Designing a minibinder against a Bacteroidota phosphoribosylpyrophosphate synthetase

How does a binder cover a greasy patch that is surrounded by acidic side chains and exposed backbone? Burying nonpolar surface is favorable, but every polar group that loses its water needs a new partner. This is the problem posed by our site on phosphoribosylpyrophosphate synthetase from Bacteroidota. Every structure and every effect on binding described here comes from computation, with nothing measured.

The target sequence: MNNQYNTMVEAVEELKKRGFSQNMSVNEDGKLALTDGKTFPAEEVTLVEYHRFEGETNPSDSSIVYAVETTSGTKGTVVDSYGADGSETTSDFMNKVKQ

The starting design, a 79-residue minibinder: SDDDKETRKLARKANKIFRLFTREFERLRKKKDDGDDEESDKLSEILRDLYTNYAQMYLNQILRRRRRRRRRRRRRRHH

Computed backbone of the complex, before any changes:
């Protein structure tokens, strides 16, 4: 299922067509956040699918798109890059959620 | 203190994501030739929306961290 889409932006486009329309991120408190500030703990989130994209010039510039759904029915995407930061916040969160 | 290091880590993570978006913009620009202009414009809109929303989300996290740092410093001074 990896690389079903050619690019990260194409994956986001297709996921939006499938109802995953909200832009989301994992904040430093380890919660899924919307742009308006609403948050969801991992217990309320299901990871539906994910897609990895390799960096063309440097593999460390790879990206990943997660499609998620909350228990309240909110559907959206989380975009992240691979690489060392001190927290690995997004991948840690996604390891805790339902699959 | 270690709070400044954590803020720099958050900023570096944000910078990596925005580098990713910049590369995607370049890819869309280079591949805009004899393709479907409607599809290219649609992908560009999606990418601009990602950029704008991620900028807001990371800015909010940076500002929130600065507020927490100021509160901890005030508590220490009032002891």
């Amino acid at each position: 299922m990896n690389n079903q889409y050619n690019t990260m932006v194409e994956a986001v486009e297709e996921l939006k067509k499938r109802g995953f329309s909200q832009n989301m991120s994992v904040n430093e408190d380890g919660k899924l956040a919307l742009t308006d500030g609403k948050t969801f703990p991992a217990e309320e989130v299901t990871l539906v699918e994910y897609h990895r994209f390799e960096g063309e010039t440097n593999p460390s510039d790879s990206s990943i798109v997660y499609a998620v759904e909350t228990t309240s029915g909110t559907k959206g995407t989380v975009v992240d890059s691979y690489g060392a930061d001190g927290s690995e916040t997004t991948s840690d969160f996604m390891n805790k959620v339902k699959q | 203190s270690d709070d400044d290091k954590e803020t720099r880590k958050l900023a570096r993570k944000a910078n990596k994501i925005f580098r990713l978006f910049t590369r995607e913009f370049e890819r869309l620009r280079k591949k805009k030739d004899d393709g479907d202009d409607e599809e290219s414009d649609k992908l560009s809109e999606i990418l601009r929306d990602l950029y704008t929303n991620y900028a807001q989300m990371y800015l909010n996290q940076i500002l929130r961290r600065r507020r927490r740092r100021r509160r901890r410093r005030r508590r220490r001074r009032h002891h």

The binder's first helix lays L20 and F21 against target M8 and pairs R19 and R23 with target D61. Its second helix covers target V9 and V12 with L43, I46, L47 and L50, hydrogen bonds to the target backbone through Y54, and extends arginines toward target E28 and D29. This is our first working design, and a variant takes its place only by ranking higher.

What do F21L/R27Y, both in the first helix, do? They are predicted to be harmless, but bring no gain. Leucine only grazes target M8, where phenylalanine made firmer contact, and tyrosine rests on target T7 as arginine did. The aromatic ring at binder position 21 seems dispensable here.

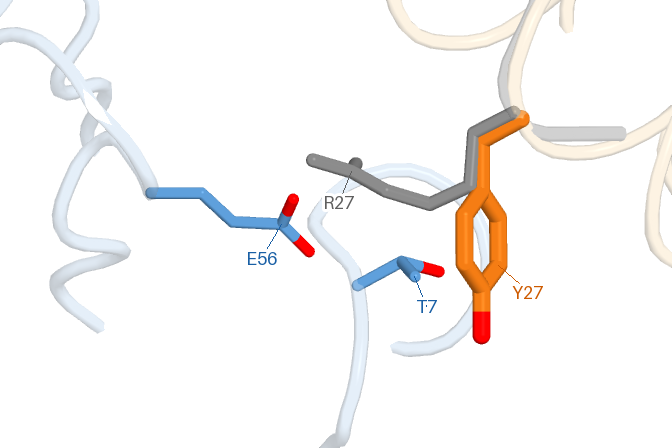
R27Y near target T7 and E56, with the old side chain gray, the new one orange and target residues blue. Here and below, any dashes link polar atoms that lie close in one sampled model; the text follows the consensus of the predictions, so the two can differ.

How about L20V/Q61K? This variant ranks lower. The shorter valine loses target M8, keeping S63 and meeting D61, while lysine in the second helix loosens the contact with target N27. Binder M57 also leaves target M24 and T35. Thinner packing is a plausible cause, though either replacement could be responsible.

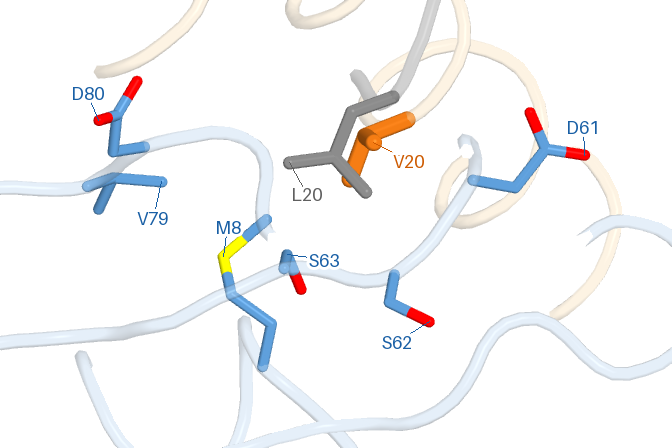
L20V among target M8, D61 and S63.

What follows from K16M/L20N/L43K? The variant comes out far behind in the prediction, with a shifted pose. Methionine settles against target D61, S63 and S81, but asparagine loses S63, and the new lysine gives up target V9 and E10 while forming a salt bridge with E13. Binder I46 loses target V9 and V12 too, so the new contacts probably cannot repay the uncovering of the nonpolar patch.

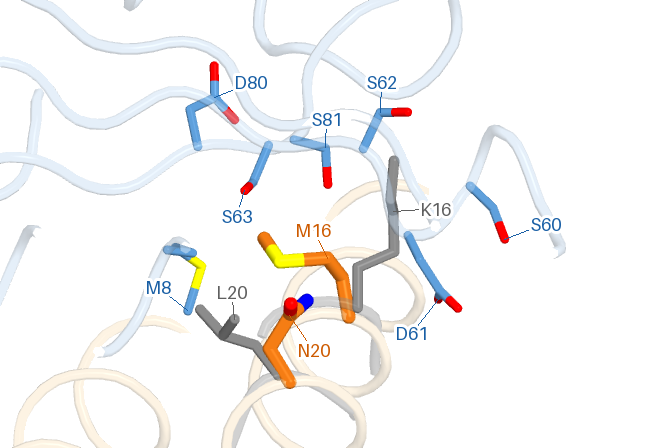
K16M and L20N near target M8, D61, S63 and S81, with the old binder laid onto the new pose.

Where does F21A/R23N/E24Q land? It ranks far lower. Glutamine hydrogen bonds to the backbone of target M8 and V9, but alanine scarcely reaches M8, and asparagine loses arginine's salt bridge and packing with target D61. Those losses together seem to outweigh the new bonds.

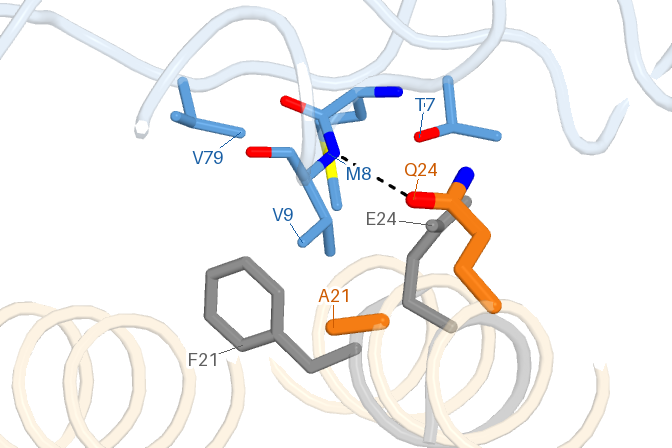
E24Q and F21A beside target T7, M8 and V9.

What happens with E39P/D49I in the second helix? The pair is predicted to be very harmful, and the binder cannot be placed reliably, so there are no new contacts to read. Isoleucine cannot make aspartate's hydrogen bond to target N23, and proline may disturb the helix, but both explanations are conjecture.

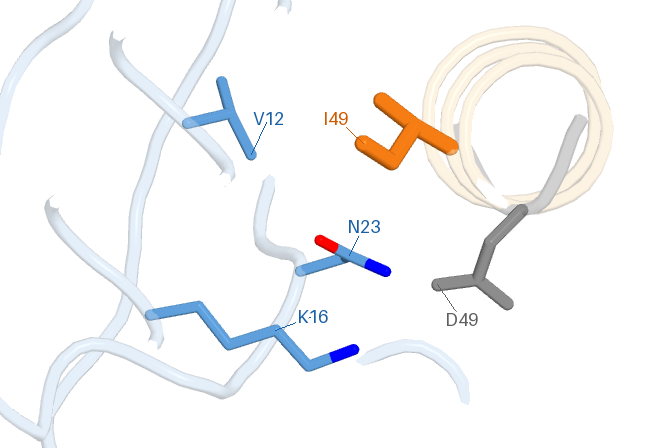
D49I with target V12, K16 and N23.

Does replacing two lysines, K16V/K42E, matter? The ranking hardly moves. Valine leans on target D85, in a region that lysine only skimmed. Binder position 42 exchanges one like-charge neighbor, target K17, for another, target E13, perhaps trading one repulsion for the next.

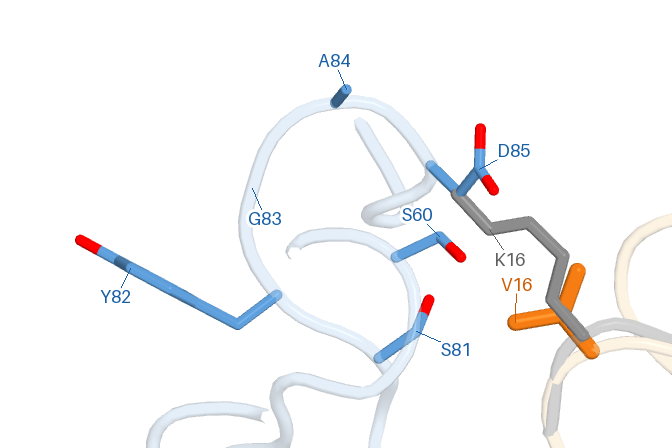
K16V near target S81, Y82 and D85.

What comes of L20I/K42D/L47D? The variant falls far behind in the prediction. Isoleucine keeps target M8 and trades S63 for D61, while binder D42 has no lasting partner. Binder D47 abandons target V9 and, despite a backbone hydrogen bond, brings its charge close to target E13. Putting an acid where leucine covered nonpolar surface is the likeliest culprit, though it is not tested alone.

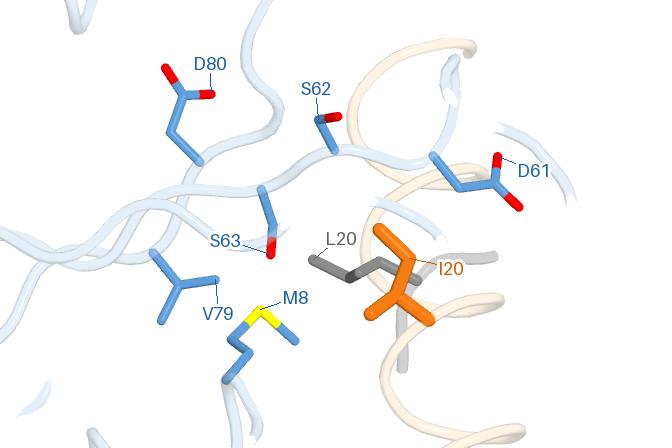
L20I among target M8, D61 and S63.

And R23W/E39M? This variant comes out behind in the prediction. Tryptophan barely reaches target D61 and cannot form arginine's salt bridge. Methionine removes a negative charge near target E13 but finds no lasting contact. Losing binder R23 again accompanies a setback, suggesting that its charge pairing matters.

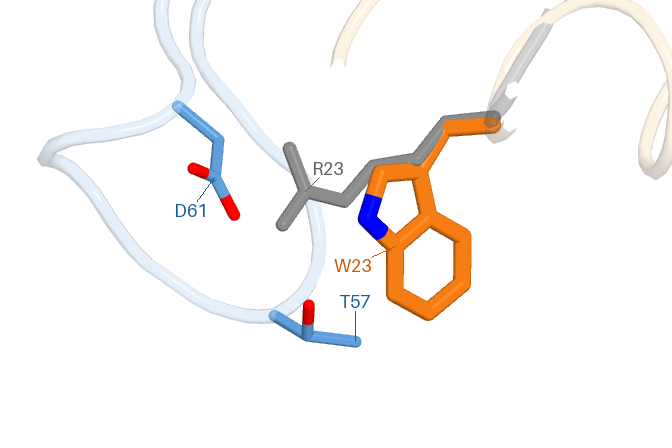
R23W near target T57 and D61.

How does K16E/E39T fare? It ranks about level with the working design. Glutamate hydrogen bonds to target S81, threonine removes the like charge near target E13, and binder K13 pairs with target D80. Meanwhile binder D49 loses target N23 and binder M57 loses target T35, so gains and losses may cancel.

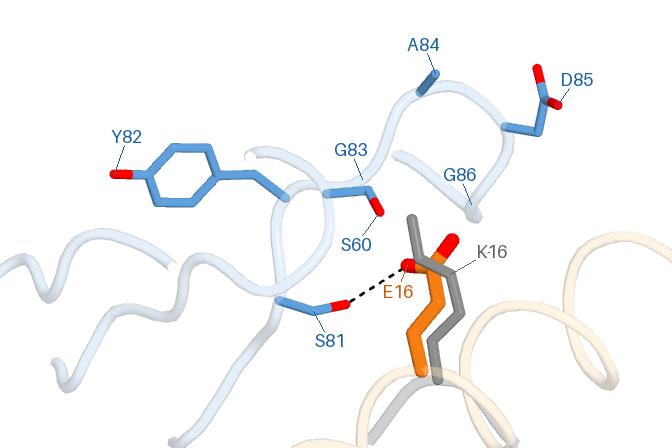
K16E beside target S81, G83 and D85.

What would you expect of I46V/R68Y? It is predicted to be harmless. Valine reaches the same target residues as isoleucine, V9, V12 and E13. Tyrosine gives up arginine's salt bridges with target E28 and D29, which may be worth little at the watery edge of the interface.

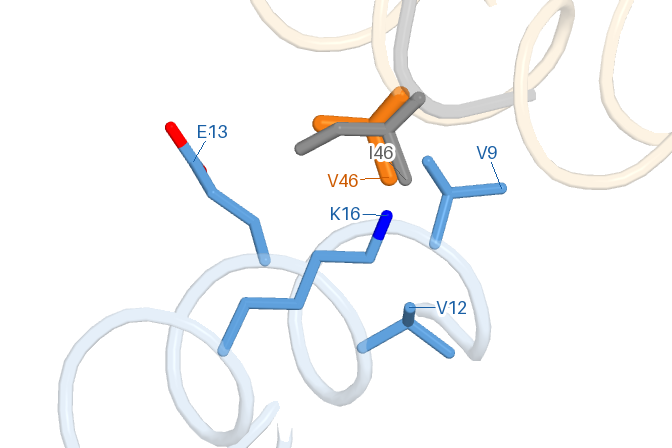
I46V against target V9, V12 and E13.

What about E39D/L50I/Y54F? This variant ranks far lower, and its pose shifts. Phenylalanine lacks the hydroxyl for tyrosine's hydrogen bonds to the backbone of target M24 and V79, and it loses steady contact altogether. Isoleucine leaves target V12, and aspartate has no lasting partner. Even conservative replacements can apparently unseat this central region, although we cannot apportion the blame.

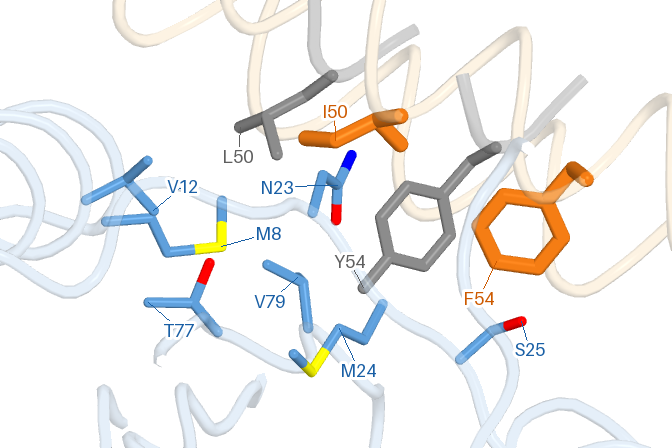
Y54F and L50I among target V12, N23, M24 and V79.

What do L50M/N60R/Q61E do? Together they are predicted to be helpful, and all three enter the working design. Flexible methionine keeps target V12 and also reaches V79. Where asparagine only brushed target T35, arginine hydrogen bonds to its backbone and lies along D36 and G37. Glutamate has just a glancing contact with target N27 and E28. Wider coverage from binder positions 50 and 60 is a reasonable explanation, but neither is tested alone.

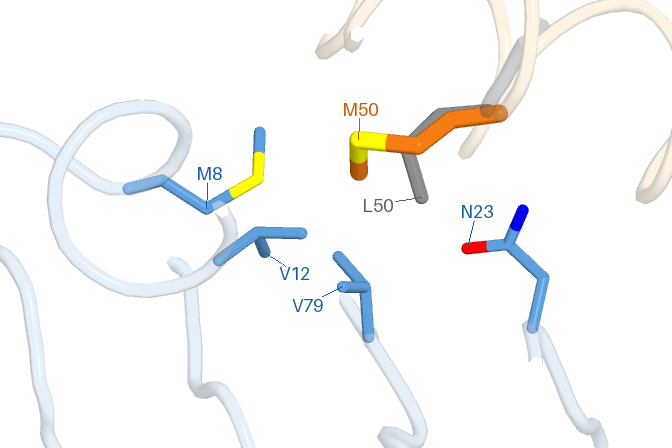
L50M among target M8, V12, N23 and V79.

How do three first-helix replacements, D2E/K16R/D33A, compare? They leave the ranking about where it was. Binder positions 2 and 33 have no lasting contact before or after. Arginine keeps lysine's contact with target D85 and adds hydrogen bonds to that residue's backbone and to S81, perhaps merely replacing bonds to water.

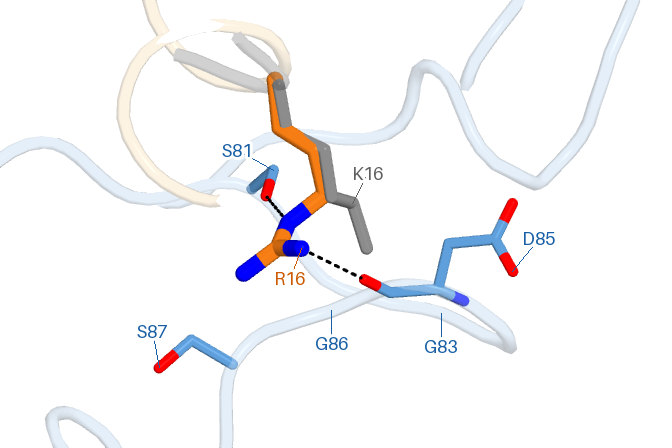
K16R near target S81, D85 and G86.

Where would you place I46V/M57I? It comes out even in the prediction. Valine still covers target V9 and E13, exchanging target K16 for V12. Isoleucine retains methionine's contacts with target M24, S25, L34 and T35 and adds A33. Both positions appear to accept another nonpolar side chain that covers similar ground.

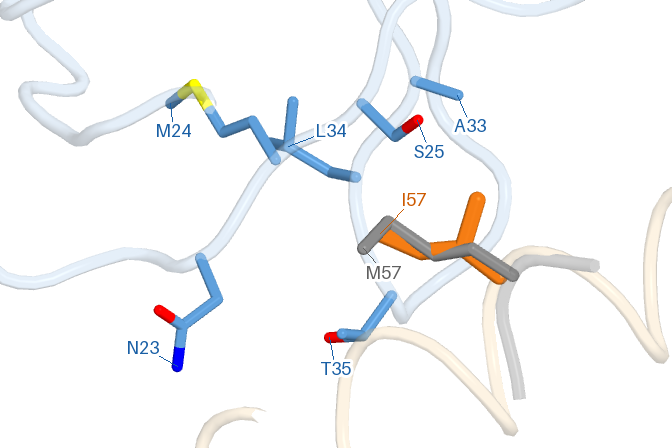
M57I against target M24, S25, A33, L34 and T35.

What is the effect of K13E/N53S? The pair is predicted to be harmless. The charge reversal loses a salt bridge with target E28 and a hydrogen bond to the backbone of V26, leaving only a brush with S87. Serine lets go of target T35 but preserves the hydrogen bond to N23. The lost contacts seem to contribute little.

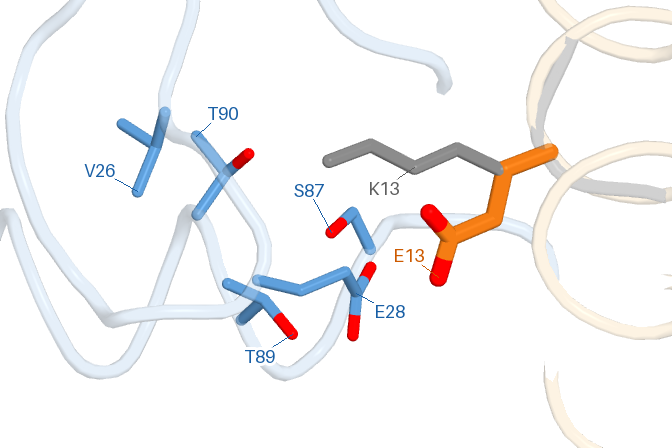
K13E near target V26, E28 and S87.

And L47D/N53Q, in the second helix? This variant ranks far lower, with no dependable placement on the target. Leucine had covered target V9, and asparagine had engaged N23 and T35. The longer glutamine may fit poorly, but both variants carrying L47D suffer badly, which points toward the charge at binder position 47.

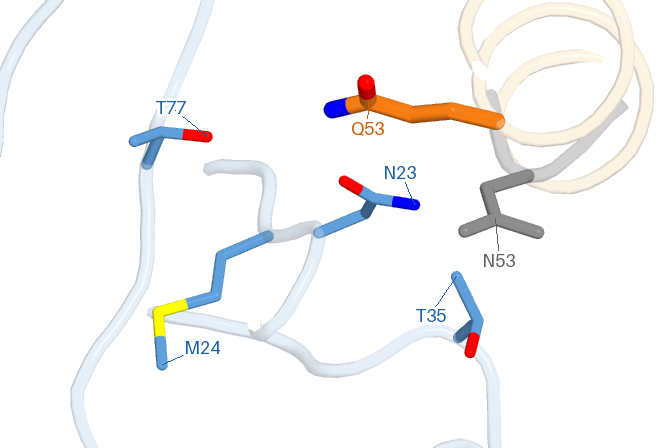
N53Q with target N23, M24 and T35.

What should we make of E6K/L43E? It comes out ahead in the prediction, and both replacements join the working design. Binder position 6, previously without a steady partner, now rests on target E28 and forms a salt bridge with D29. Glutamate at binder position 43 keeps target V9 but loses packing on E10 and E13, and sits near the like charge of E13. The new lysine may more than pay for that, though the contacts do not show why the glutamate is tolerated.

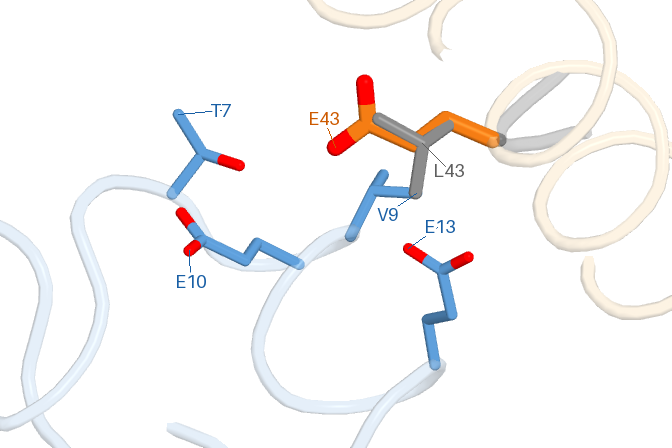
L43E beside target V9, E10 and E13.

How does K16R/L20I/E26G turn out? It ranks about the same. Arginine adds a hydrogen bond to target S81, and isoleucine keeps target D61 and S63 while adding M8 and S81. Binder position 26 stays out of contact. Glycine might offset these gains by loosening the helix, but the contacts alone do not explain the tie.

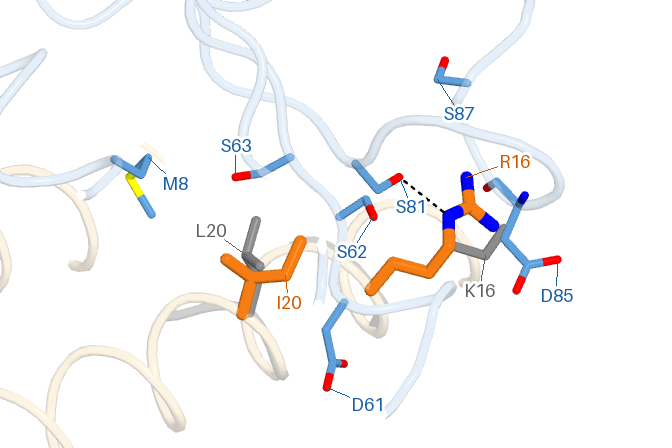
L20I and K16R near target M8, D61, S63, S81 and D85.

What happens with K16R/I46V? The prediction is essentially unchanged. Arginine gains a hydrogen bond to target S81 but loses lysine's contacts with D85, and valine keeps target V12 and E13 while adding V9. As in the other variants carrying them, these replacements look like even exchanges.

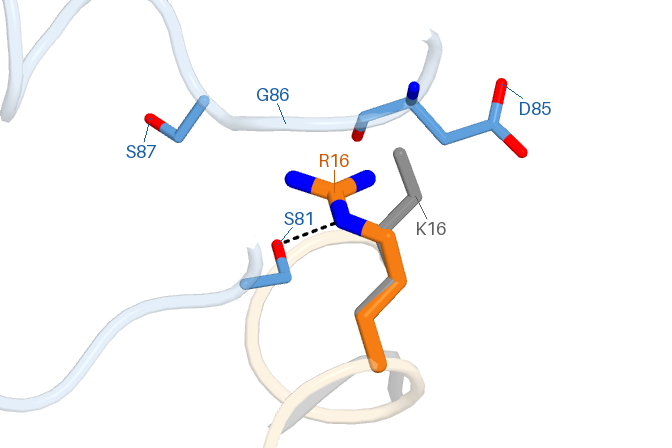
K16R near target S81, D85 and S87.

The best design overall carries E6K/L43E/L50M/N60R/Q61E. It ranks higher than the start, and its interface is predicted with confidence.

Its sequence: SDDDKKTRKLARKANKIFRLFTREFERLRKKKDDGDDEESDKESEILRDMYTNYAQMYLREILRRRRRRRRRRRRRRHH

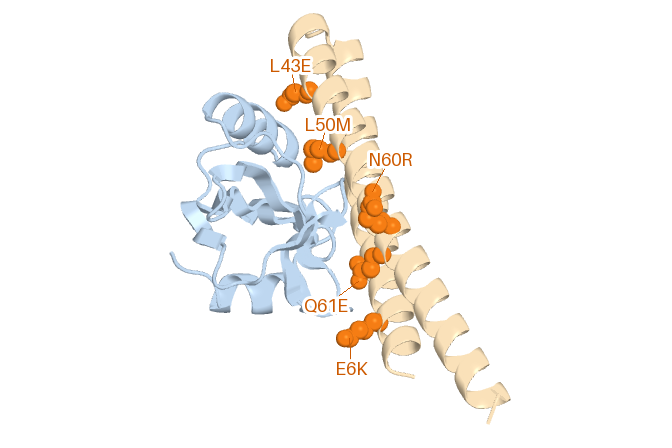
The final complex, with the target pale blue, the binder pale orange and the side chains that differ from the start as orange spheres.

So what does this target want from a binder? The predictions favor nonpolar cover for target M8, V9, V12 and V79. In the binder that means leucine at 47, methionine or leucine at 50, isoleucine or valine at 46, and side chains of at least leucine's size at 20 and 21. Beside these, they favor binder Y54 with its hydroxyl on the target backbone, hydrogen-bonding residues at 49 and 53 for target N23, and methionine or isoleucine at 57.

Around the acidic rim, the predictions favor positive side chains: binder R23 at target D61, binder R60 along target T35 to G37, and binder K6 at target D29, although each is judged only alongside other replacements. Binder positions 13, 16 and 68 appear permissive. The changes to avoid are those seen in lower-ranking variants: an acid at 47, a smaller or polar residue at 20, proline at 39, and the loss of R23, of the D49 hydrogen bond or of the Y54 hydroxyl. In these predictions, extra contacts at the rim do not make up for a disturbed center.